The starting design is a helical minibinder of 90 residues, modelled against the endoribonuclease YbeY from Desulfofervidus auxilii.

Target sequence: MKVRIKCSLSHPILTKNIAQKAKLLLTTLGLVNTELSIVLVNDEEMKRLNQQYRHKNVPTNVLSFGMHEGNLQGINPDLLGDIVISLETAQREAVECGFSLEEMIDFYLIHGLLNLLGCYSDNPEHERKMRQLWRVLKHQPYWEEEQNGKVGS

Starting binder: GEFQRLRRGYRAVRRQMREAAKDLPKAEKEEILKDALKLIQELQKQALKFHKEKKKAGDEKMAADTFELMGMMAMAVQDIEVMQEKVAAE

Structure prediction before any mutation:
């Protein structure tokens, strides 16, 4: 599997953690021969992308572009698609929802990934998958924490 | 209990979203989504309050379960807003 991250806002600390979490999620889903692109943007860039690809003139928190959307660009059969996250929207919504920025991004990542797989929130399986993937990330807290030589299993 | 009431409310919003995805008149879809958004936003406030109460009480399992539900609620708000934009463009 390959996880590519572009960050137009120069947030290198976030990119390492997000890449590791995305690889864990892909492994959990059995998608070991796939490529995923994650793009971190500001609201202005998100609004521009939303206008370009969805013909909408509003910002949004996450966009997902699958290989099966825009079909004329499907030259790479291993590419699952793109997940675009607005960091500015994520920060505002984190405050409103009572999350840290990292927690909000984790939910967006899971949600965007499920959308790429065709599992949308109106799908009965969506709740179960969201909960499964969230708990996988939670059970690996060392992605977000100091590895201080834990003993035990 | 309160967690189960919150989860039932979330699932009711999910059902409203599925109804609004059907082939219905634009005005009917708009009304369903307006009601769904209002309900989920109220549930978010209640879930946040309940989460804070359980966290303060040291009920780590219930606080974690409520936190998961809060995340699913936040994603549902995003999806409802996207659906409202799609319906408005019809």
């Amino acid at each position: 599997m390959k996880v590519r991250i572009k960050c137009s806002l120069s947030h290198p600390i976030l990119t390492k953690n997000i890449a590791q979490k995305a690889k864990l999620l892909l492994t959990t889903l059995g998608l070991v021969n796939t490529e995923l692109s994650i793009v971190l943007v500001n609201d202005e860039e998100m609004k521009r992308l939303n206008q370009q690809y969805r013909h909408k003139n509003v910002p949004t928190n996450v966009l997902s572009f699958g290989m099966h959307e825009g079909n004329l660009q499907g030259i790479n059969p291993d590419l699952l698609g793109d997940i675009v996250i607005s960091l500015e929207t994520a920060q505002r919504e984190a405050v409103e929802c009572g999350f840290s920025l990292e927690e909000m991004i984790d939910f967006y990542l899971i949600h965007g990934l499920l959308n790429l797989l065709g599992c949308y929130s109106d799908n009965p399986e969506h709740e179960r998958k969201m909960r499964q993937l969230w708990r996988v990330l939670k059970h690996q807290p060392y992605w977000e924490e100091e590895q201080n030589g834990k003993v035990g299993s | 209990g309160e967690f189960q009431r919150l989860r039932r409310g979330y699932r009711a919003v999910r059902r409203q979203m599925r109804e609004a995805a059907k082939d219905l008149p634009k005005a009917e879809k708009e009304e369903i989504l307006k009601d769904a958004l209002k309900l989920i936003q109220e549930l978010q406030k209640q879930a946040l309050k309940f989460h804070k109460e359980k966290k303060k009480a040291g009920d780590e399992k219930m606080a974690a379960d409520t936190f998961e539900l809060m995340g699913m609620m936040a994603m549902a708000v995003q999806d409802i807003e996207v659906m409202q934009e799609k319906v408005a463009a019809e």

Binder helix 3 supplies most of the interface. Its Phe67, Met70, Met72 and Met75 cover a largely hydrophobic target surface that includes Phe99, Phe107, Tyr108, Met130 and Trp134, while its Gln78 and Asp79 hydrogen-bond to target His111. Binder helix 1 brings arginines to the target stretch from Ser121 to Glu127. All structures and binding changes here are computed from predicted interfaces, not measured. Each mutant is built on the incumbent, the best design so far, and compared with it. Mutations are always in the binder.

The first mutant changes Arg14 to Phe, Met70 to Phe, Asp79 to Asn and Val82 to Asp. Arg14 pairs with target Glu127, Met70 rests on Phe99, Asp79 hydrogen-bonds to His111 and Ser121, and Val82 has no stable partner. Predicted binding is sharply reduced, and no reliable complex emerges. Removing charges from two polar anchors may contribute, but the four mutations cannot be separated.

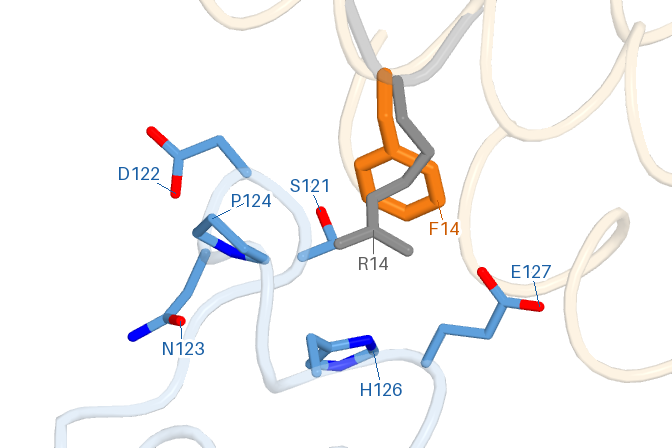
Arg14 to Phe near target Ser121 and Glu127, with the mutant overlaid on the earlier pose (old side chain gray, new orange, target residues blue). Throughout, dashed lines are the polar contacts of just the one model drawn; the text counts only contacts that most of the models share.

Next, Lys54 goes to Met and Gln78 to Asn. Lys54, in helix 2, has no lasting hold on the target, while Gln78 hydrogen-bonds to target Asn61 and His111. The pair comes out ahead in the prediction and becomes the incumbent. Met54 remains unengaged, Asn78 only grazes its neighbors, and binder Arg18 gains a hydrogen bond to the target backbone at Asp122. A shorter amide may let the binder settle more comfortably, though neither mutation is tested alone.

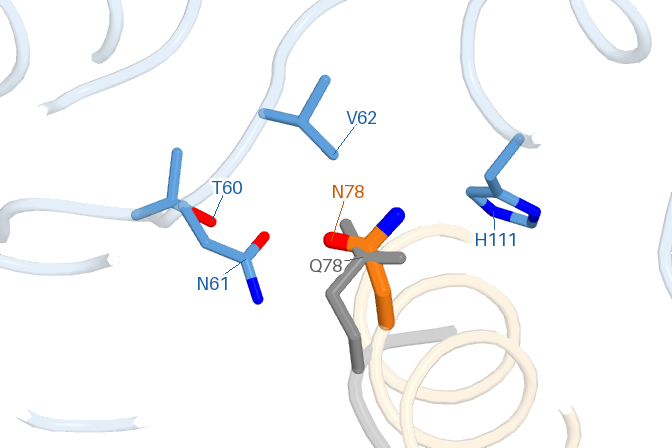
Gln78 to Asn beside target Thr60, Asn61, Val62 and His111.

Another mutant combines Arg18 to Lys, Glu68 to Tyr, Met70 to Leu and Met75 to Gln. On the target, Arg18 binds Asp122, Glu68 pairs with Arg135, Met70 touches Phe99, and Met75 nestles against Phe107, Tyr108 and His111. It underperforms badly in silico and cannot be placed with confidence. Plausible costs are the removal of a salt bridge and the placement of a polar amide among aromatic rings.

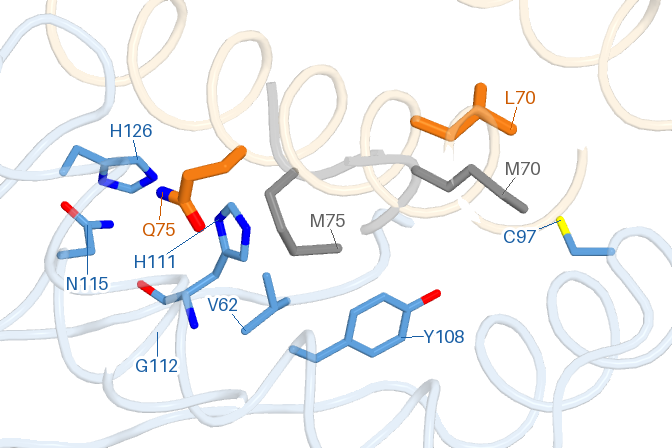
Met75 to Gln and Met70 to Leu, with target Cys97, Tyr108 and His111.

Arg18 to Ile, Phe67 to Leu, Met72 to Glu and Met75 to Leu are then tried together. Besides the contacts of Arg18 and Met75, these involve Phe67 against target Phe99, Glu103 and Trp134, and Met72 against target Glu127 and Met130. The combination is computed to be highly unfavorable, with no dependable pose. Among several suspects, Glu72 would bring a negative charge close to the target's Glu127.

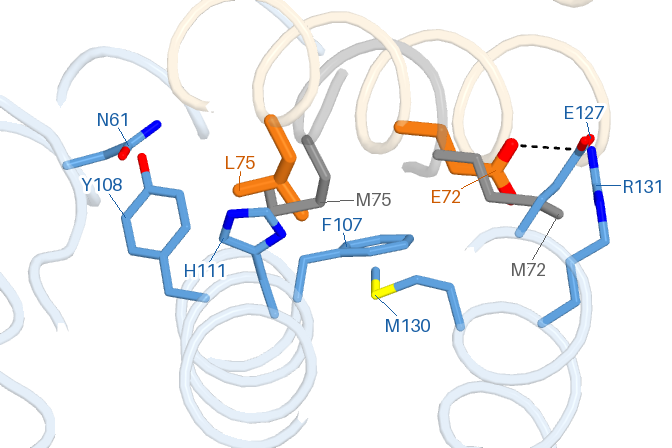
Met75 to Leu and Met72 to Glu, with target Phe107, Tyr108, Glu127 and Met130.

The following mutant carries Arg7 to Gln, Ala64 to Met, Phe67 to Ile and Asp79 to Glu. In the incumbent, Arg7 pairs with target Glu127, Ala64 is free, Phe67 reaches Glu103, and Asp79 bonds to His111 and Ser121. The modelled interface deteriorates greatly. Met64 finds target Trp134 and Lys138, but Gln7 disengages, Ile67 loses Glu103, and Glu79 merely leans on His111. The longer acid probably misses the hydrogen-bond geometry that aspartate achieves.

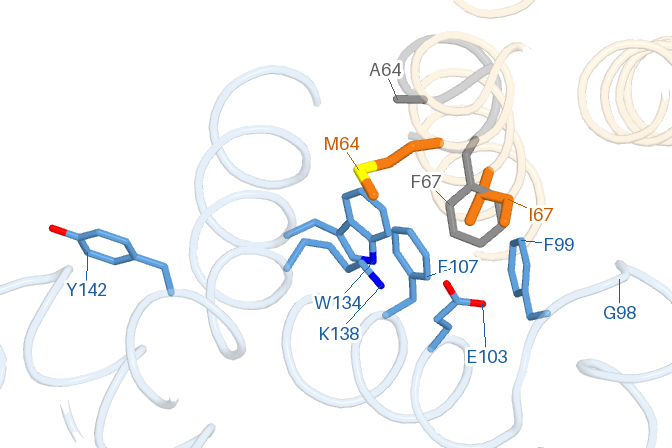
Phe67 to Ile and Ala64 to Met near target Phe99, Trp134 and Lys138.

Ala21 to Leu, Glu60 to Thr, Ala63 to Leu and Ala64 to Asn follow. Of the old residues, only Ala21 meets the target, brushing Asp122. This mutant comes out far behind in the prediction. Leu21 rests against target Asp122, Asn64 skims Lys138, and the other two stay clear. These contacts do not explain the result, although threonine and asparagine are relatively poor helix formers and might weaken helix 3.

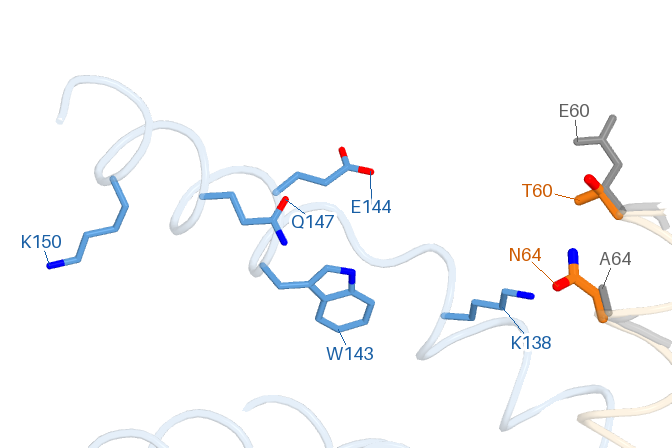
Ala64 to Asn and Glu60 to Thr, with target Lys138, Trp143 and Glu144.

The next set is Arg11 to Lys, His51 to Tyr, Thr66 to Val and Phe67 to Leu. Arg11 forms a salt bridge with target Glu127, Phe67 spans Phe99, Glu103 and Trp134, and the others lack regular partners. Predicted binding is again much reduced. Lys11 keeps the bridge, Tyr51 grazes target Gly98, and Val66 stays clear, but Leu67 retains only Phe99. Leucine may be too short to span this patch.

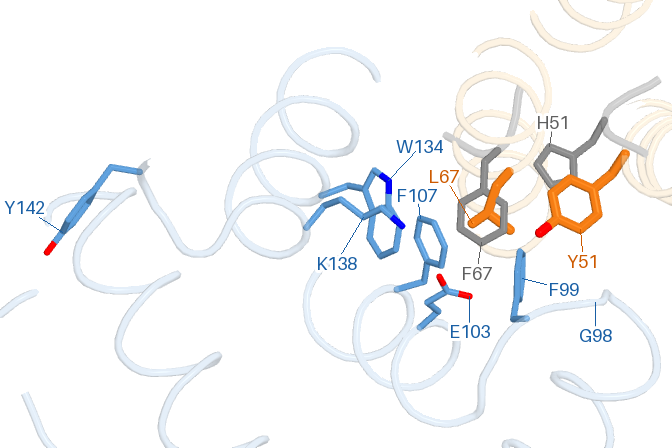
Phe67 to Leu and His51 to Tyr, with target Gly98, Phe99, Glu103 and Trp134.

Lys55 to Pro is paired with Glu68 to Lys. Lys55 makes no persistent contact, whereas Glu68 lies on target Trp134 and pairs with Arg135. The mutant underperforms by a wide margin in silico, leaving no credible complex. Either mutation could suffice: proline disrupts helices, and Lys68 would face a like charge.

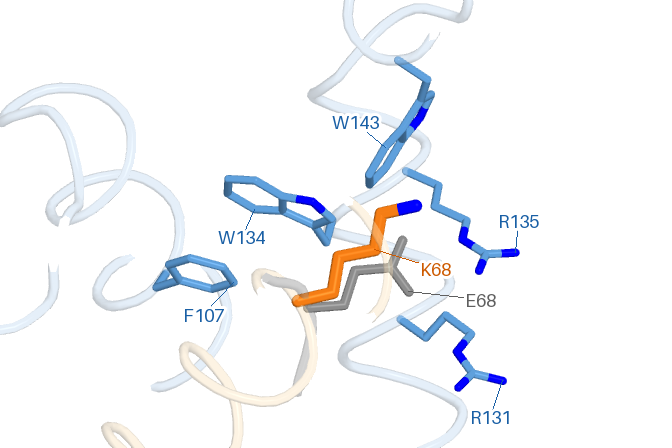
Glu68 to Lys near target Arg131, Trp134 and Arg135, overlaid on the earlier pose.

Arg7 to Lys and Met75 to Leu each preserve their chemical class. Arg7 pairs with target Glu127, and Met75 sits against Phe107, Tyr108 and His111. The change is computed to be strongly unfavorable, and the binder's placement becomes uncertain. Every replacement of Met75 has accompanied this result, suggesting that the site needs a flexible, unbranched, nonpolar chain, though Lys7 may share responsibility.

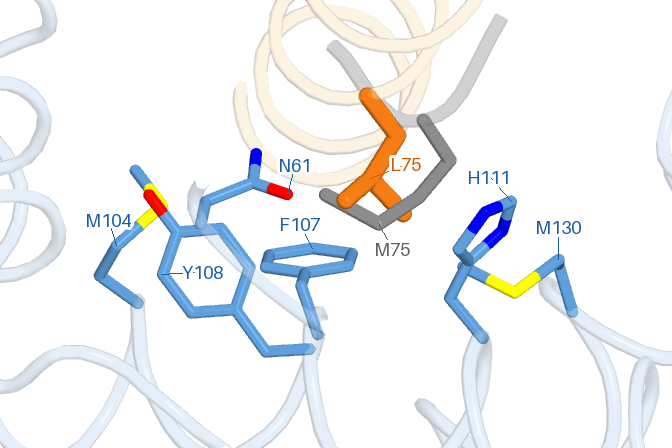
Met75 to Leu among target Phe107, Tyr108, His111 and Met130.

Now Arg14 goes to Tyr and Val82 to Lys. Arg14 touches target Ser121 and pairs with Glu127, while Val82 in this incumbent lies against target Arg54. Predicted binding is improved, and both mutations are carried forward. The binder repositions: Tyr14 hydrogen-bonds to Ser121, Lys82 has no fixed partner, and binder Asp65 pairs with target Arg131. Tyrosine's hydroxyl offers a bond that phenylalanine cannot, which may help, but the mutations share the credit.

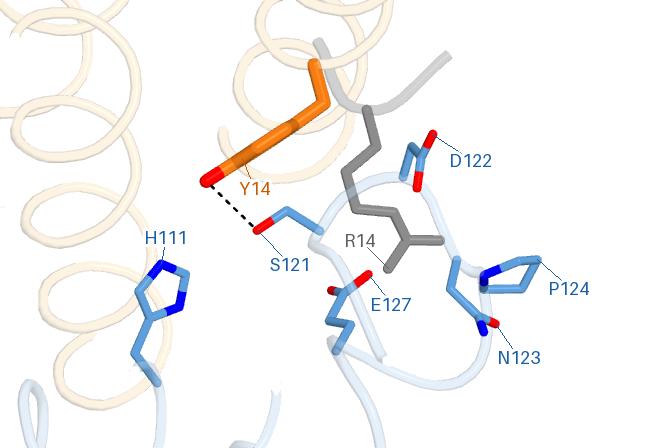
Arg14 to Tyr beside target Ser121, Asp122 and Glu127.

In helix 2, Gln44 is changed to Asp and Leu48 to Arg. Both lightly touch target Cys97, and Leu48 also brushes Glu96. The prediction puts this mutant far behind. Asp44 loses contact, Arg48 forms no salt bridge, and the binder moves, breaking the link between its Asp65 and target Arg131. Charged groups may suit this edge poorly.

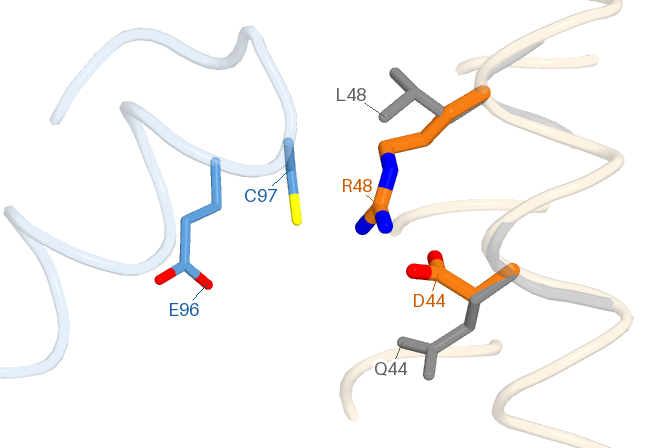
Leu48 to Arg and Gln44 to Asp near target Glu96 and Cys97, with the old binder overlaid on the new pose.

Tyr10 to Asn comes with Glu85 to Ser. Both old contacts are faint: Tyr10 with target His126 and Glu127, and Glu85 with target Asn50 and Arg54. The modelled interface deteriorates markedly. Asn10 disengages, Ser85 meets target Lys56, and binder Asp65 and Glu68 both lose their bridges to Arg131. The tyrosine may support the arrangement more than its light contacts imply.

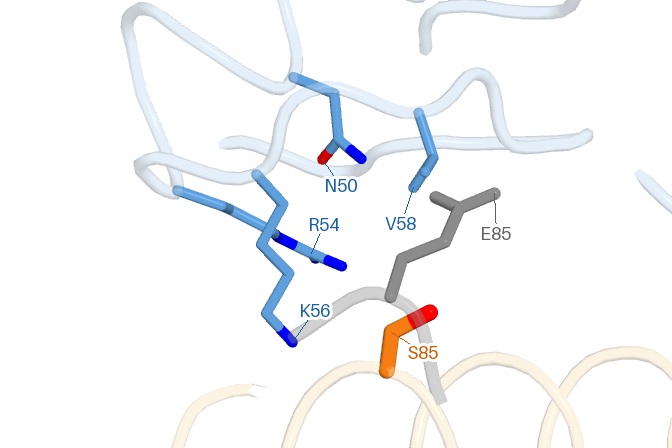
Glu85 to Ser with target Asn50, Arg54 and Lys56.

Another pair is Arg7 to Ala, at a residue bridging to target Glu127, and Glu85 to Asp, at one skimming Asn50 and Arg54. In silico, it underperforms substantially. Ala7 loses contact, while Asp85 gains a salt bridge with target Lys56. That new ion pair at the rim apparently cannot offset the losses, which include the contact of binder Phe67 with target Phe107.

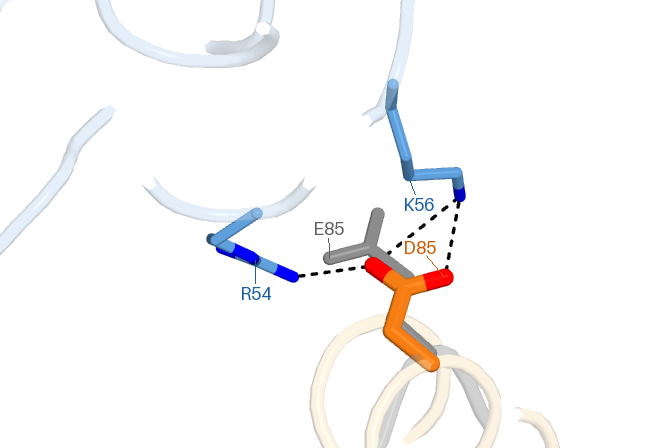
Glu85 to Asp near target Arg54 and Lys56, with the old binder overlaid on the new pose.

Arg7 to Gln returns alongside Met70 to Phe, Ala74 to Asp and Asn78 to Phe. Arg7 pairs with target Glu127, Met70 rests on Phe99, Ala74 grazes Cys97, Phe99 and Met104, and Asn78 grazes Tyr108. Predicted binding is greatly reduced. In an altered pose, Gln7 is unpaired, Phe70 meets target Cys97 and Phe99, and Phe78 meets Asn61. Asp74 approaches target Glu93, so charge repulsion is one likely cost.

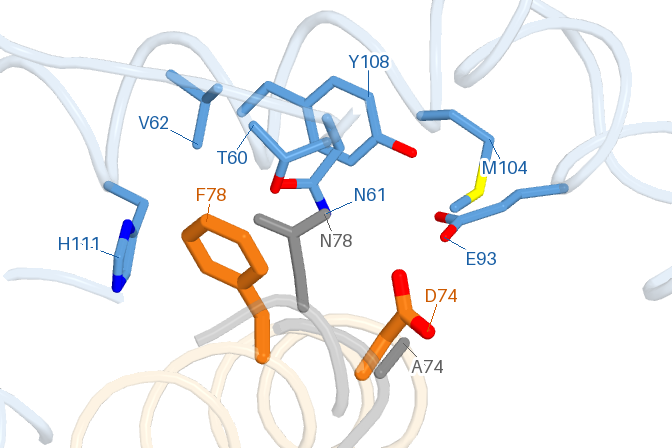
Asn78 to Phe and Ala74 to Asp, with target Asn61, Glu93, Met104 and Tyr108.

Leu48 to Ala is combined with Asn78 to Asp. Leu48 brushes target Glu96 and Cys97, and Asn78 lies just within reach of Tyr108. The pair is computed to be very unfavorable. The binder shifts, Ala48 loses the target, and Asp78 hydrogen-bonds to target Asn61. Burying a charge near binder Asp79, or giving up leucine's bulk, may outweigh that bond.

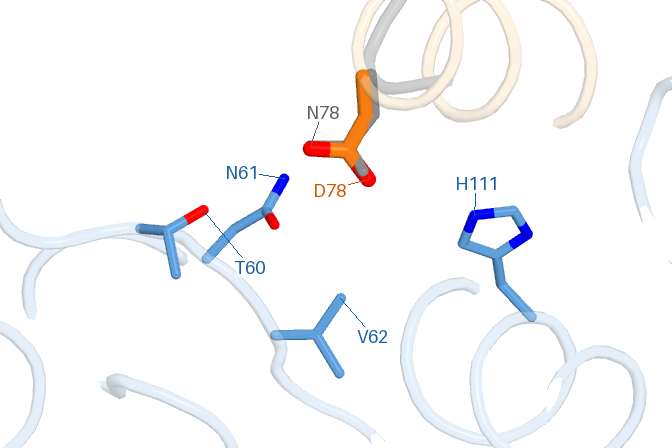
Asn78 to Asp near target Asn61 and His111, with the old binder overlaid on the new pose.

A further mutant takes Tyr14 to Arg, Phe67 to Lys, Met72 to Ile and Glu85 to Ala. On the target, Tyr14 bonds to Ser121, Phe67 covers Phe99, Glu103, Phe107 and Trp134, Met72 touches Glu127, Met130 and Arg131, and Glu85 skims Asn50 and Arg54. The modelled interface improves, making this the incumbent. As the binder resettles, Arg14 recovers its bridge to Glu127, Ile72 keeps Glu127 and Met130, and Ala85 rests on Arg54. Lys67 lies along Phe99 and Trp134 and pairs with Glu103. Lysine may succeed by offering both a long hydrocarbon stem and a complementary charge, which leucine and isoleucine lack, though its contribution is not isolated.

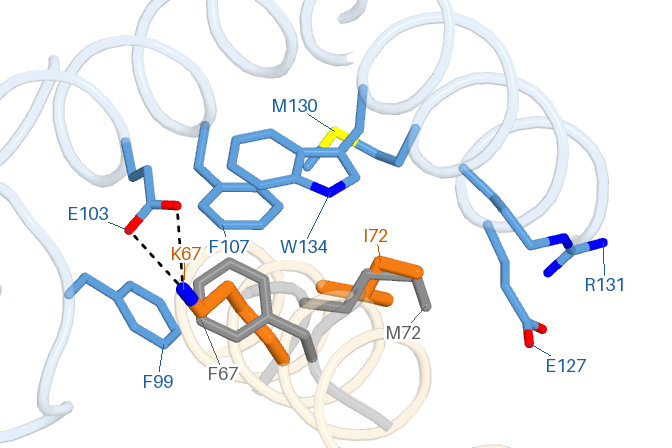
Phe67 to Lys and Met72 to Ile, with target Phe99, Glu103, Glu127, Met130 and Trp134.

This last incumbent is the best design overall, with a confidently modelled interface and predicted binding much improved over the start. It carries Met54, Lys67, Ile72, Asn78, Lys82 and Ala85, with the original Arg14 restored.

Final binder: GEFQRLRRGYRAVRRQMREAAKDLPKAEKEEILKDALKLIQELQKQALKFHKEMKKAGDEKMAADTKELMGIMAMAVNDIEKMQAKVAAE

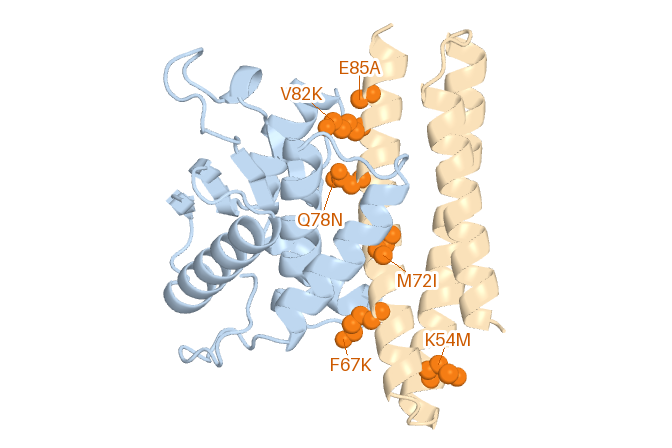
The final complex, with the target pale blue, the binder pale orange, and side chains that differ from the start as orange spheres.

The predictions favor a nonpolar center on binder helix 3: methionine at 75 against target Phe107, Tyr108, His111 and Met130, methionine at 70 against Phe99, and isoleucine or methionine at 72. Position 67 suits a side chain that spans Phe99 to Trp134, such as phenylalanine or a lysine that also pairs with Glu103. Short polar residues are favored alongside, with binder Asn78 bonding to target Asn61 and His111, and binder Asp79 to Ser121. Around this center, binder Asp65 and Glu68 meet target Arg135, and binder Arg11 and Arg14 meet target Glu127, although tyrosine also serves at 14.

The predictions argue against branched aliphatic residues at binder positions 67 and 75, acids at 72, 74 and 78, and replacing Glu68 or Asp79. Replacing Arg7 always accompanies a predicted loss too, even though the best design lacks its salt bridge. Since every mutant carries several mutations, these preferences remain inferences.